The target was a polymerase beta nucleotidyltransferase domain-containing protein, possibly represented here by a single domain. Its binding site spanned helices, strands and loops, and the starting design, an 86-residue minibinder, met it with helices 1 and 3. All structures and effects on binding were computed, and none was measured.

Target sequence: MAIDLGGGSSQYLQEELERISGIIIKNCRPEKIILFGSLAGGRAKEYSDLDLVVVMKTDMRFMDRLLFLARLTKPQVGVDFLVYTPEEFRQMMEDGNLFLKEEVVKKGVVLYDSGAAGIHGLA

Starting binder sequence: SLMEKLLDLMERFMELMMTNQEGAEEEFDDLFDELEEFMEEFNDTSNDDDDSSDDQELVRILYRTLRKLIKIWKKLLRRKKEERKQ

Co-folded model of the target and the binder:
């Protein structure tokens, strides 16, 4: 899913976002990747960071998840990774977690959703 | 060690984001202050030292991520308070 950020600097960030997302999808098989923060709100700046929530199965501790994705993707821009397991994500949504609901789901842009990709239109 | 301090900050941040919604702004302020103290110590001890390889790069990546996320959370809490008053 493309993000309309406008301007030339946002195109560089969009290309990096697509590169990083592709690597994560291929290597980690996430359930969701969601862009949030300033880029999701359309306020991209020349030095804007990518703020990503990745929902994927993992036994890693929280910090190890962030380090793993940083090493895997080798970002060329500032990237903030928040990795939740599907169970954590579901529990936070059920609990009405303010950050997840207001900044990630409500304002964010879903870049990848394996449920949507796995649910064929012909099924 | 410095890595252990960073790990602790990250875990506390995660717990706050997952469980504590009310009054969390003060705890995020505490985390931010501790993170800034951590980074000052890291810069003082790791500047131009040997073994600056992957560990130092990882620390900087984690610092940037955590610092940004704390700021985002604080803005969220401030914005929600303003929206409820409006």
């Amino acid at each position: 899913m493309a993000i309309d950020l406008g301007g030339g600097s946002s195109q560089y960030l969009q290309e990096e976002l697509e590169r990083i997302s592709g690597i994560i999808i291929k290597n980690c098989r996430p359930e969701k990747i969601i862009l949030f923060g300033s880029l999701a709100g359309g306020r991209a700046k020349e030095y804007s960071d990518l703020d990503l929530v990745v929902v994927m199965k993992t036994d890693m501790r929280f910090m190890d998840r962030l380090l793993f994705l940083a090493r895997l993707t080798k970002p060329q821009v500032g990237v903030d990774f928040l990795v939740y397991t599907p169970e954590e994500f579901r529990q936070m949504m059920e609990d009405g977690n303010l950050f997840l609901k207001e900044e990630v789901v409500k304002k964010g842009v879903v870049l990848y959703d394996s449920g949507a990709a796995g649910i064929h239109g012909l099924a | 060690s410095l890595m252990e301090k960073l790990l602790d900050l990250m875990e506390r941040f995660m717990e706050l984001m997952m469980t504590n919604q009310e009054g969390a702004e003060e705890e995020f302020d505490d985390l931010f202050d501790e993170l800034e103290e951590f980074m000052e110590e890291f810069n003082d001890t790791s500047n131009d030292d040997d073994d600056s390889s992957d560990d130092q790069e990882l620390v900087r990546i984690l610092y940037r991520t955590l610092r940004k996320l704390i700021k985002i959370w604080k803005k969220l809490l401030r914005r929600k308070k303003e929206e409820r008053k409006q």

The site combined nonpolar target residues, including Phe62, Met63, Leu66, Leu98 and Phe99, with charged ones such as Arg61, Asp49, Asp51 and Asp80. Each candidate was made from the best design so far, called the reference, and compared with it. All mutations were in the binder.

## Candidate 1: L7F/K68P

The L7F/K68P pair was expected to reduce affinity, so the starting design remained the reference. Leu7 in helix 1 had rested against the target's Met63, and Lys68 in helix 3 had formed salt bridges with the target's Asp49, Asp51 and Asp80. The mutant could not be placed reliably on the target, leaving no new contacts to interpret. Proline removes the charge and tends to break helices, which made it a plausible cause, but Phe7 may also have contributed.

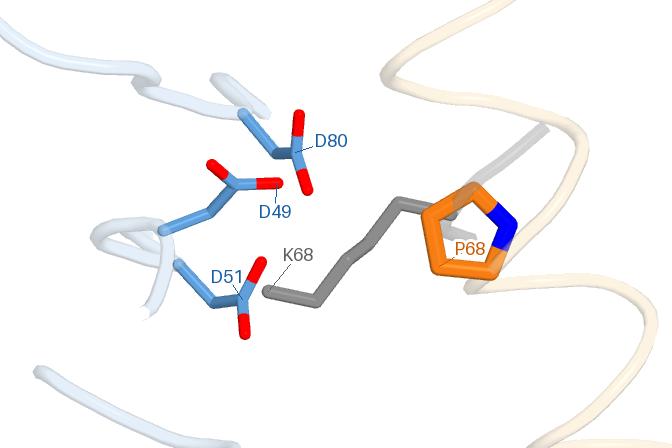
K68P is shown with the target's Asp49, Asp51 and Asp80, with the old side chain in gray, the new one in orange and target residues in blue. Each close-up shows one of several predicted models, with close polar atoms joined by dashes; the text follows the consensus of the predictions, so the two can differ.

## Candidate 2: I72L

I72L was expected to leave affinity about the same and was not kept. Ile72 in helix 3 had leaned on the target's Phe99; leucine did so too and also touched the target's Glu103. These side chains share their size and nonpolar character, so the difference in branching apparently mattered little.

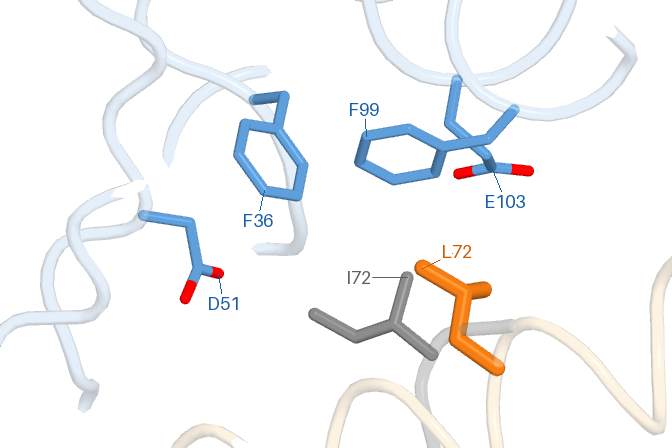
I72L is shown with the target's Phe36, Asp51, Phe99 and Glu103.

## Candidate 3: M17E

M17E was expected to enhance affinity and became the reference. Met17 in helix 1 had contacted the target's Phe99 and made a backbone hydrogen bond to its Asn97. Glutamate retained that bond, lay against the target's Tyr84 and Met92, and added a hydrogen bond to Tyr84. A carboxylate suits a tyrosine hydroxyl, which probably explained the gain.

Other binder residues adjusted too. Asn20 gained a hydrogen bond to the backbone of the target's Asp95, while Leu69 and Trp73 reached the target's Phe99 and Leu98, respectively. The binder's Arg79 lost its salt bridge with the target's Glu103.

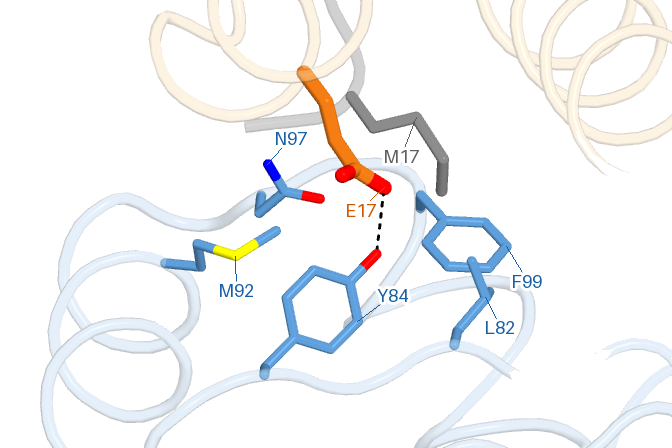
M17E is shown with the target's Leu82, Tyr84, Met92, Asn97 and Phe99.

## Candidate 4: E11D/W73M

Together, E11D and W73M were expected to hurt binding, and both were dropped. Glu11 in helix 1 had paired with the target's Arg61, whereas the shorter aspartate merely grazed the target's Met63. Trp73 in helix 3 had covered the target's Asn97, Leu98 and Phe99, but methionine reached only Phe99. The binder's Asn20 also lost hydrogen bonds to the backbone of the target's Asp95 and Gly96. This candidate alone could not divide the cost between the mutations.

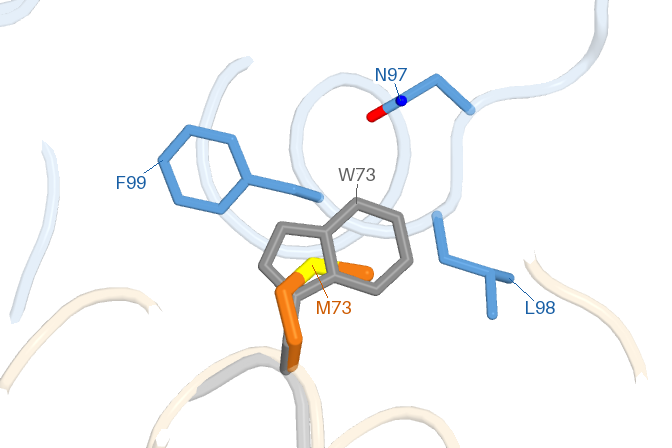
W73M is shown with the target's Asn97, Leu98 and Phe99.

## Candidate 5: R64P/L76F/K80R

Reduced affinity was expected from R64P/L76F/K80R, all in helix 3, and the reference stood. In the reference, Arg64 formed salt bridges with the target's Asp49 and Asp80 and a hydrogen bond to the backbone of its Val79. Proline made no lasting contact. Phe76 kept the same target neighbors as leucine (Leu98, Phe99, Glu102 and Glu103), and the binder's Arg80 touched Leu98 as lysine had. Losing Arg64 and straining the helix seemed the likeliest explanation, although R64P was not tested alone.

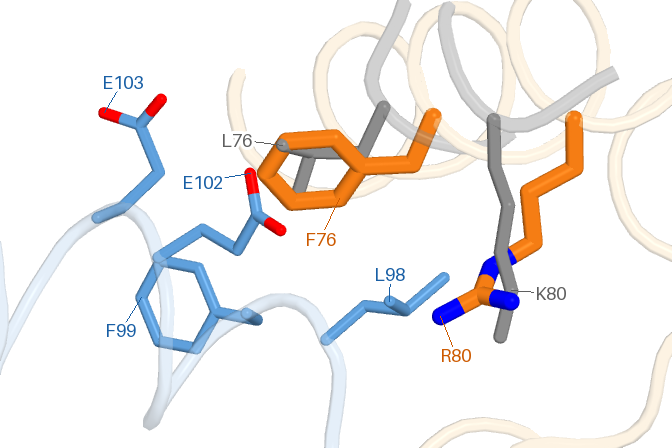
L76F and K80R are shown with the target's Leu98, Phe99, Glu102 and Glu103.

## Candidate 6: R64Q/K68R/L77Y

R64Q/K68R/L77Y was expected to reduce affinity sharply and was discarded. Neutral Gln64 gave up arginine's salt bridges and hydrogen bond, only brushing the target's Asp80. Arg68 preserved lysine's pairing with the target's Asp49, Asp51 and Asp80, while Tyr77, also in helix 3, lost leucine's contact with the target's Leu98. Glutamine is comfortable in a helix, so this second loss involving position 64 suggested that its charge mattered. The accompanying mutations again left that uncertain.

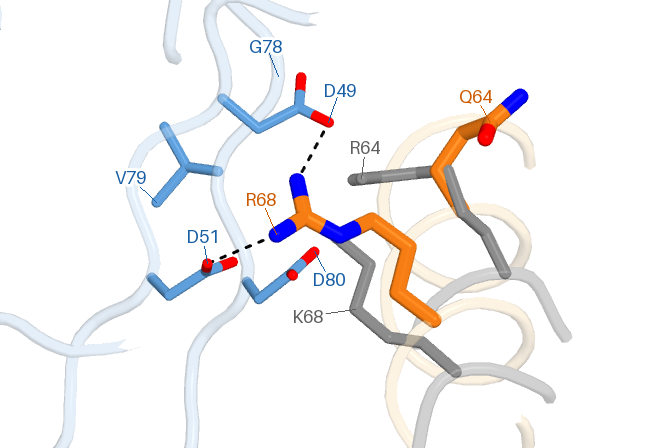
K68R and R64Q are shown with the target's Asp49, Asp51, Gly78, Val79 and Asp80.

## Candidate 7: I72R

On its own, I72R was expected to hurt binding and was not adopted. Arginine exchanged isoleucine's contacts with the target's Phe99 and Glu103 for contact with its Phe36 and a salt bridge to its Asp51. Meanwhile the binder's Leu69 came away from Phe99, Arg64 lost its hydrogen bond to the target's Val79, and Glu11 parted from the target's Arg61. In this setting, the new salt bridge apparently did not repay those losses.

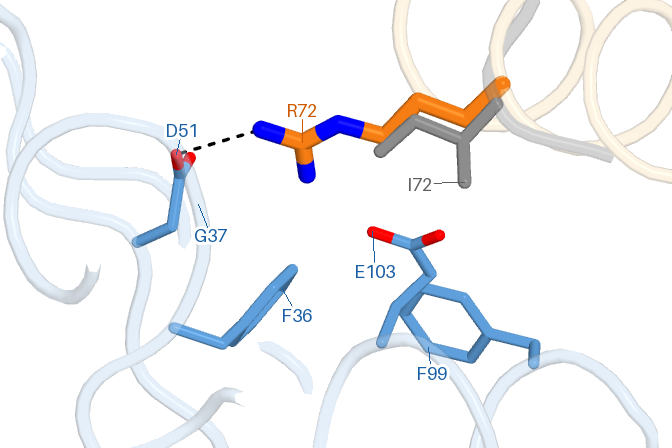
I72R is shown with the target's Phe36, Gly37, Asp51, Phe99 and Glu103.

## Candidate 8: K80Q

No appreciable change in affinity was expected from K80Q, and the reference stayed in place. Lysine and glutamine both touched the target's Leu98 from helix 3, suggesting that the charge was dispensable. The distant salt bridge between the binder's Glu11 and the target's Arg61 disappeared as well, with no evident net cost.

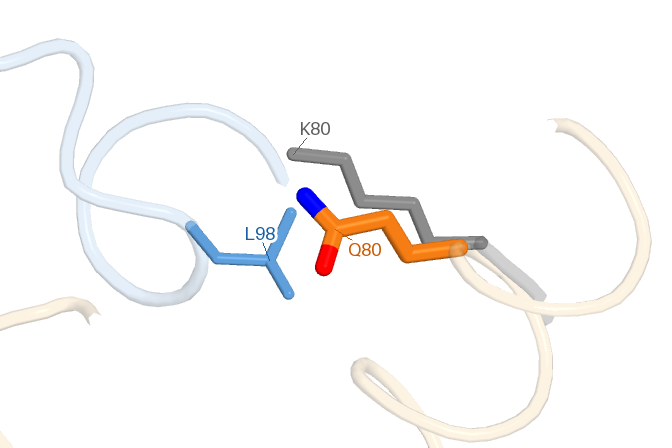
K80Q is shown with the target's Leu98.

## Candidate 9: E17F

E17F was expected to hurt binding severely, so glutamate was retained. Phenylalanine kept the backbone hydrogen bond to the target's Asn97 and lay against its Met92 and Phe99, but lost both the packing and the hydrogen bond with its Tyr84. The binder's Asn20 also let go of the target's Asp95. With methionine and phenylalanine both behind glutamate, position 17 appeared to favor a hydrogen bond to Tyr84 over extra nonpolar surface.

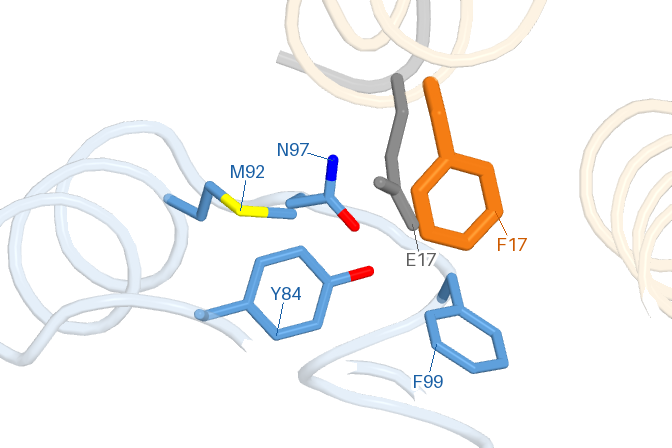
E17F is shown with the target's Tyr84, Met92, Asn97 and Phe99.

## Candidate 10: L2I/L69Q/I72R

The combination L2I/L69Q/I72R was expected to enhance affinity, and all three mutations entered the reference. Position 2, in the binder's opening loop, had no persistent target contact before or after. Gln69 in helix 3 kept leucine's contacts with the target's Leu82 and Phe99. Arg72 again reached the target's Phe36 and Asp51, but this time also held on to Phe99 and Glu103.

The same arginine had been unfavorable alone, so its neighbors seemed to matter. Gln69, about one helical turn away, may have let it form the salt bridge without sacrificing packing, although neither L69Q nor L2I was isolated.

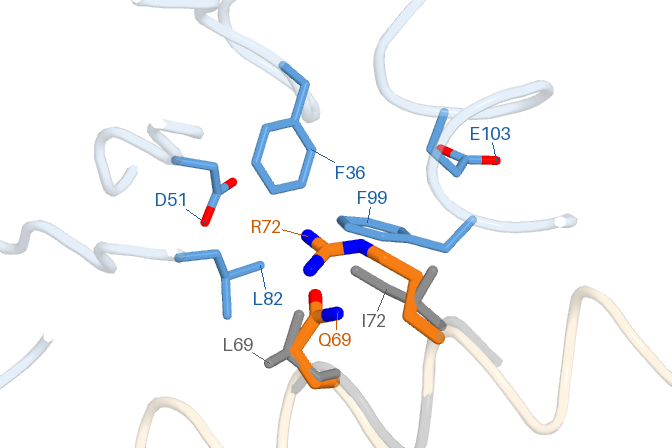
I72R and L69Q are shown with the target's Phe36, Asp51, Leu82, Phe99 and Glu103.

## Candidate 11: M10F

M10F was expected to help binding and was carried forward. Like methionine, Phe10 in helix 1 sat against the target's Phe62 and Met63, and the binder's Leu7 gained contact with the target's Arg61. Since position 10 kept these partners, the benefit probably came from a better fit, with a broad, rigid ring replacing a flexible chain on a nonpolar surface.

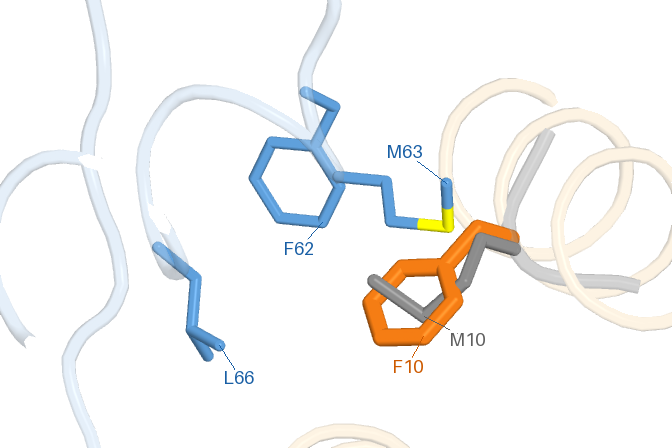
M10F is shown with the target's Phe62, Met63 and Leu66.

## Candidate 12: M3F/L58M

Enhanced affinity was expected for M3F/L58M, which became the reference. Met3 in helix 1 had made no consistent target contact, and phenylalanine only skimmed the target's Met63. Met58 in helix 3 met the target's Leu67 and Arg71, just as leucine had. These small differences did not explain the gain or show which mutation supplied it.

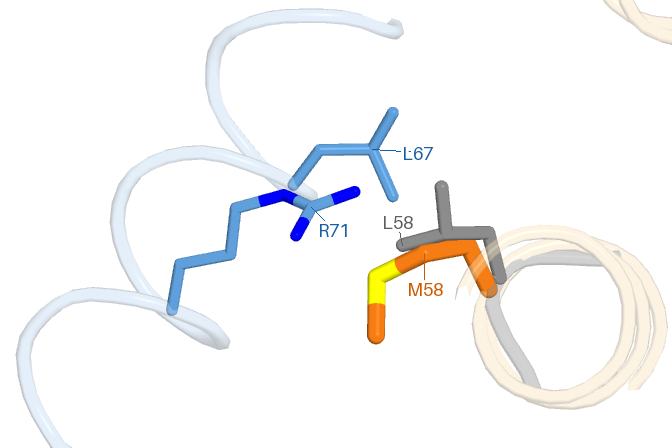
L58M is shown with the target's Leu67 and Arg71.

## Candidate 13: L7A/M14L

With L7A/M14L, expected affinity was essentially unchanged, and neither mutation was kept. In helix 1, Ala7 still touched the target's Met63 but no longer its Arg61. Leu14 retained methionine's contacts with the target's Phe62 and Tyr84 while losing Glu88, and the binder's Met18 gained the target's Gln91. Preserving the nonpolar contacts may have been sufficient.

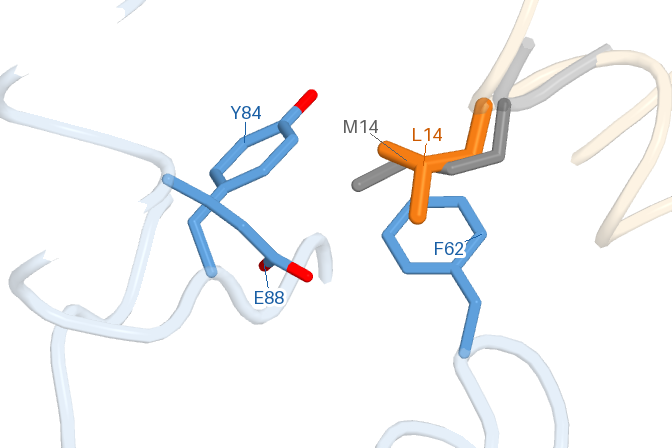
M14L is shown with the target's Phe62, Tyr84 and Glu88.

## Candidate 14: T65V

T65V was expected neither to help nor to hurt noticeably, leaving the reference as it was. Thr65 in helix 3 had nestled against the target's Leu66 and Asp80 and hydrogen bonded to the latter. Valine, similar in shape but without a hydroxyl, kept only the packing. Filling the space therefore seemed more important than the hydrogen bond.

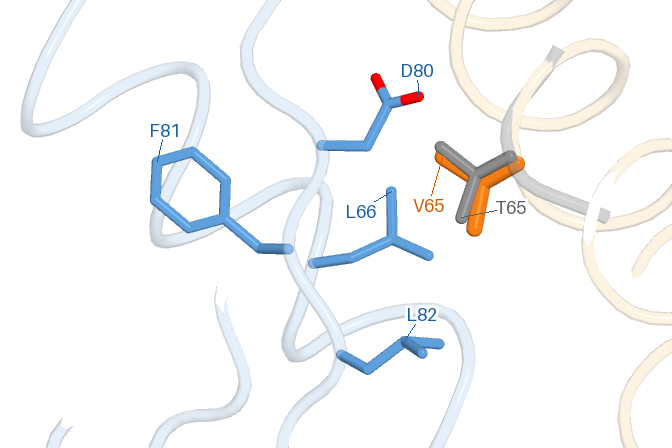
T65V is shown with the target's Leu66, Asp80, Phe81 and Leu82.

## Candidate 15: W73M

W73M by itself was expected to reduce affinity, and tryptophan stayed. Methionine again kept the target's Phe99 but lost its Asn97 and Leu98. The binder's Asn20 lost hydrogen bonds to the backbone of the target's Asp95, Gly96 and Leu98. The echo of candidate 4 suggested that the large indole ring both covered this surface and helped hold Asn20 against it.

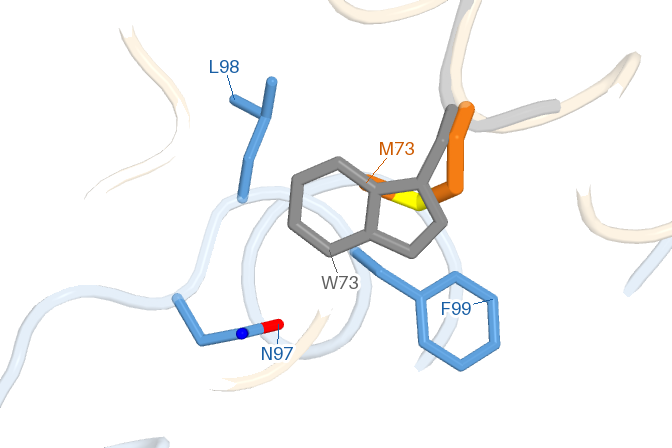
W73M is shown with the target's Asn97, Leu98 and Phe99.

## Candidate 16: L7A

L7A alone had a neutral expected effect on affinity and was not retained. Alanine kept leucine's contact with the target's Met63 and lost the one with Arg61. The binder's Phe3 settled against Met63 and its Glu4 formed a salt bridge with Arg61, so neighboring residues may have compensated for the smaller side chain.

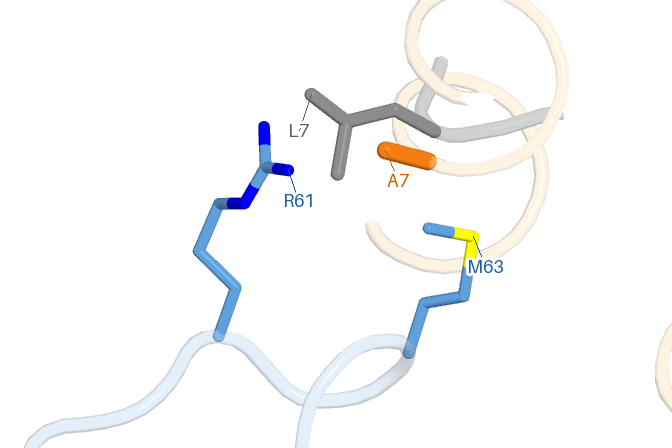
L7A is shown with the target's Arg61 and Met63.

## Candidate 17: E11D/M14L/T65V

Affinity was expected to hold level with E11D/M14L/T65V, and the reference did not change. Asp11 preserved glutamate's salt bridge with the target's Arg61, which the binder's Asp8 also joined. As before, Leu14 lost the target's Glu88 and Val65 lost the hydrogen bond to its Asp80, while both kept their nonpolar partners. Aspartate was thus tolerated here, further pointing to W73M as the liability in candidate 4.

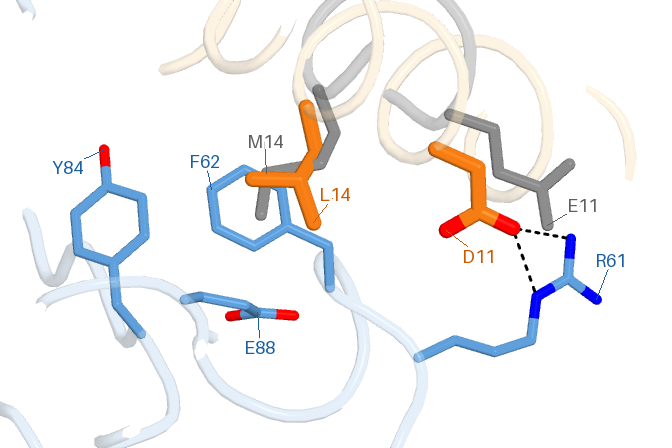
M14L and E11D are shown with the target's Arg61, Phe62, Tyr84 and Glu88.

## The resulting design

The best design overall was candidate 12, carrying L2I/M3F/M10F/M17E/L58M/L69Q/I72R. It was expected to enhance affinity greatly over the starting design, and its interface was modelled with confidence.

Final binder sequence: SIFEKLLDLFERFMELEMTNQEGAEEEFDDLFDELEEFMEEFNDTSNDDDDSSDDQEMVRILYRTLRKQIKRWKKLLRRKKEERKQ

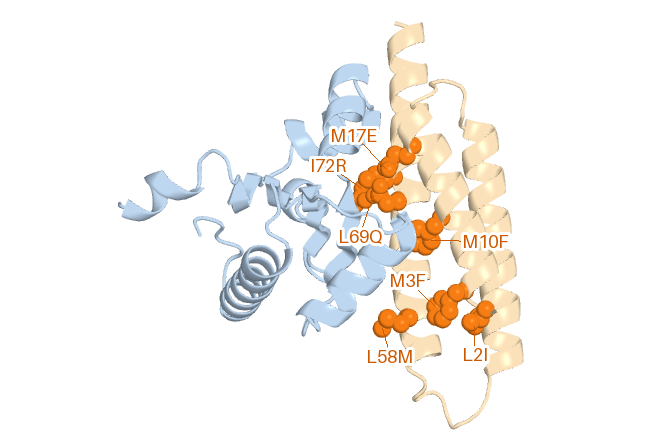
The whole final complex is shown with the target in pale blue, the binder in pale orange and the side chains that differ from the start as orange spheres.

The predictions favored a binder that covered the target's nonpolar surfaces and placed polar groups precisely between them. On helix 1, that meant an aromatic ring at position 10 against the target's Phe62 and Met63, and glutamate at 17 to hydrogen bond with its Tyr84. On helix 3, tryptophan at 73 suited the target's Asn97, Leu98 and Phe99, and appeared to support the backbone hydrogen bonds made by the binder's Asn20. Positive side chains at 64 and 68 complemented the target's aspartates, though their contributions were never isolated. Arginine at 72 was favored only alongside Gln69 and Ile2, where it reached the target's Asp51 while still covering Phe99.

Binder positions 7, 11, 14, 65 and 80 tolerated modest changes with little predicted gain or loss. The predictions argued against a nonpolar residue at 17, methionine at 73, and combinations that put proline in helix 3 or removed the charge at 64.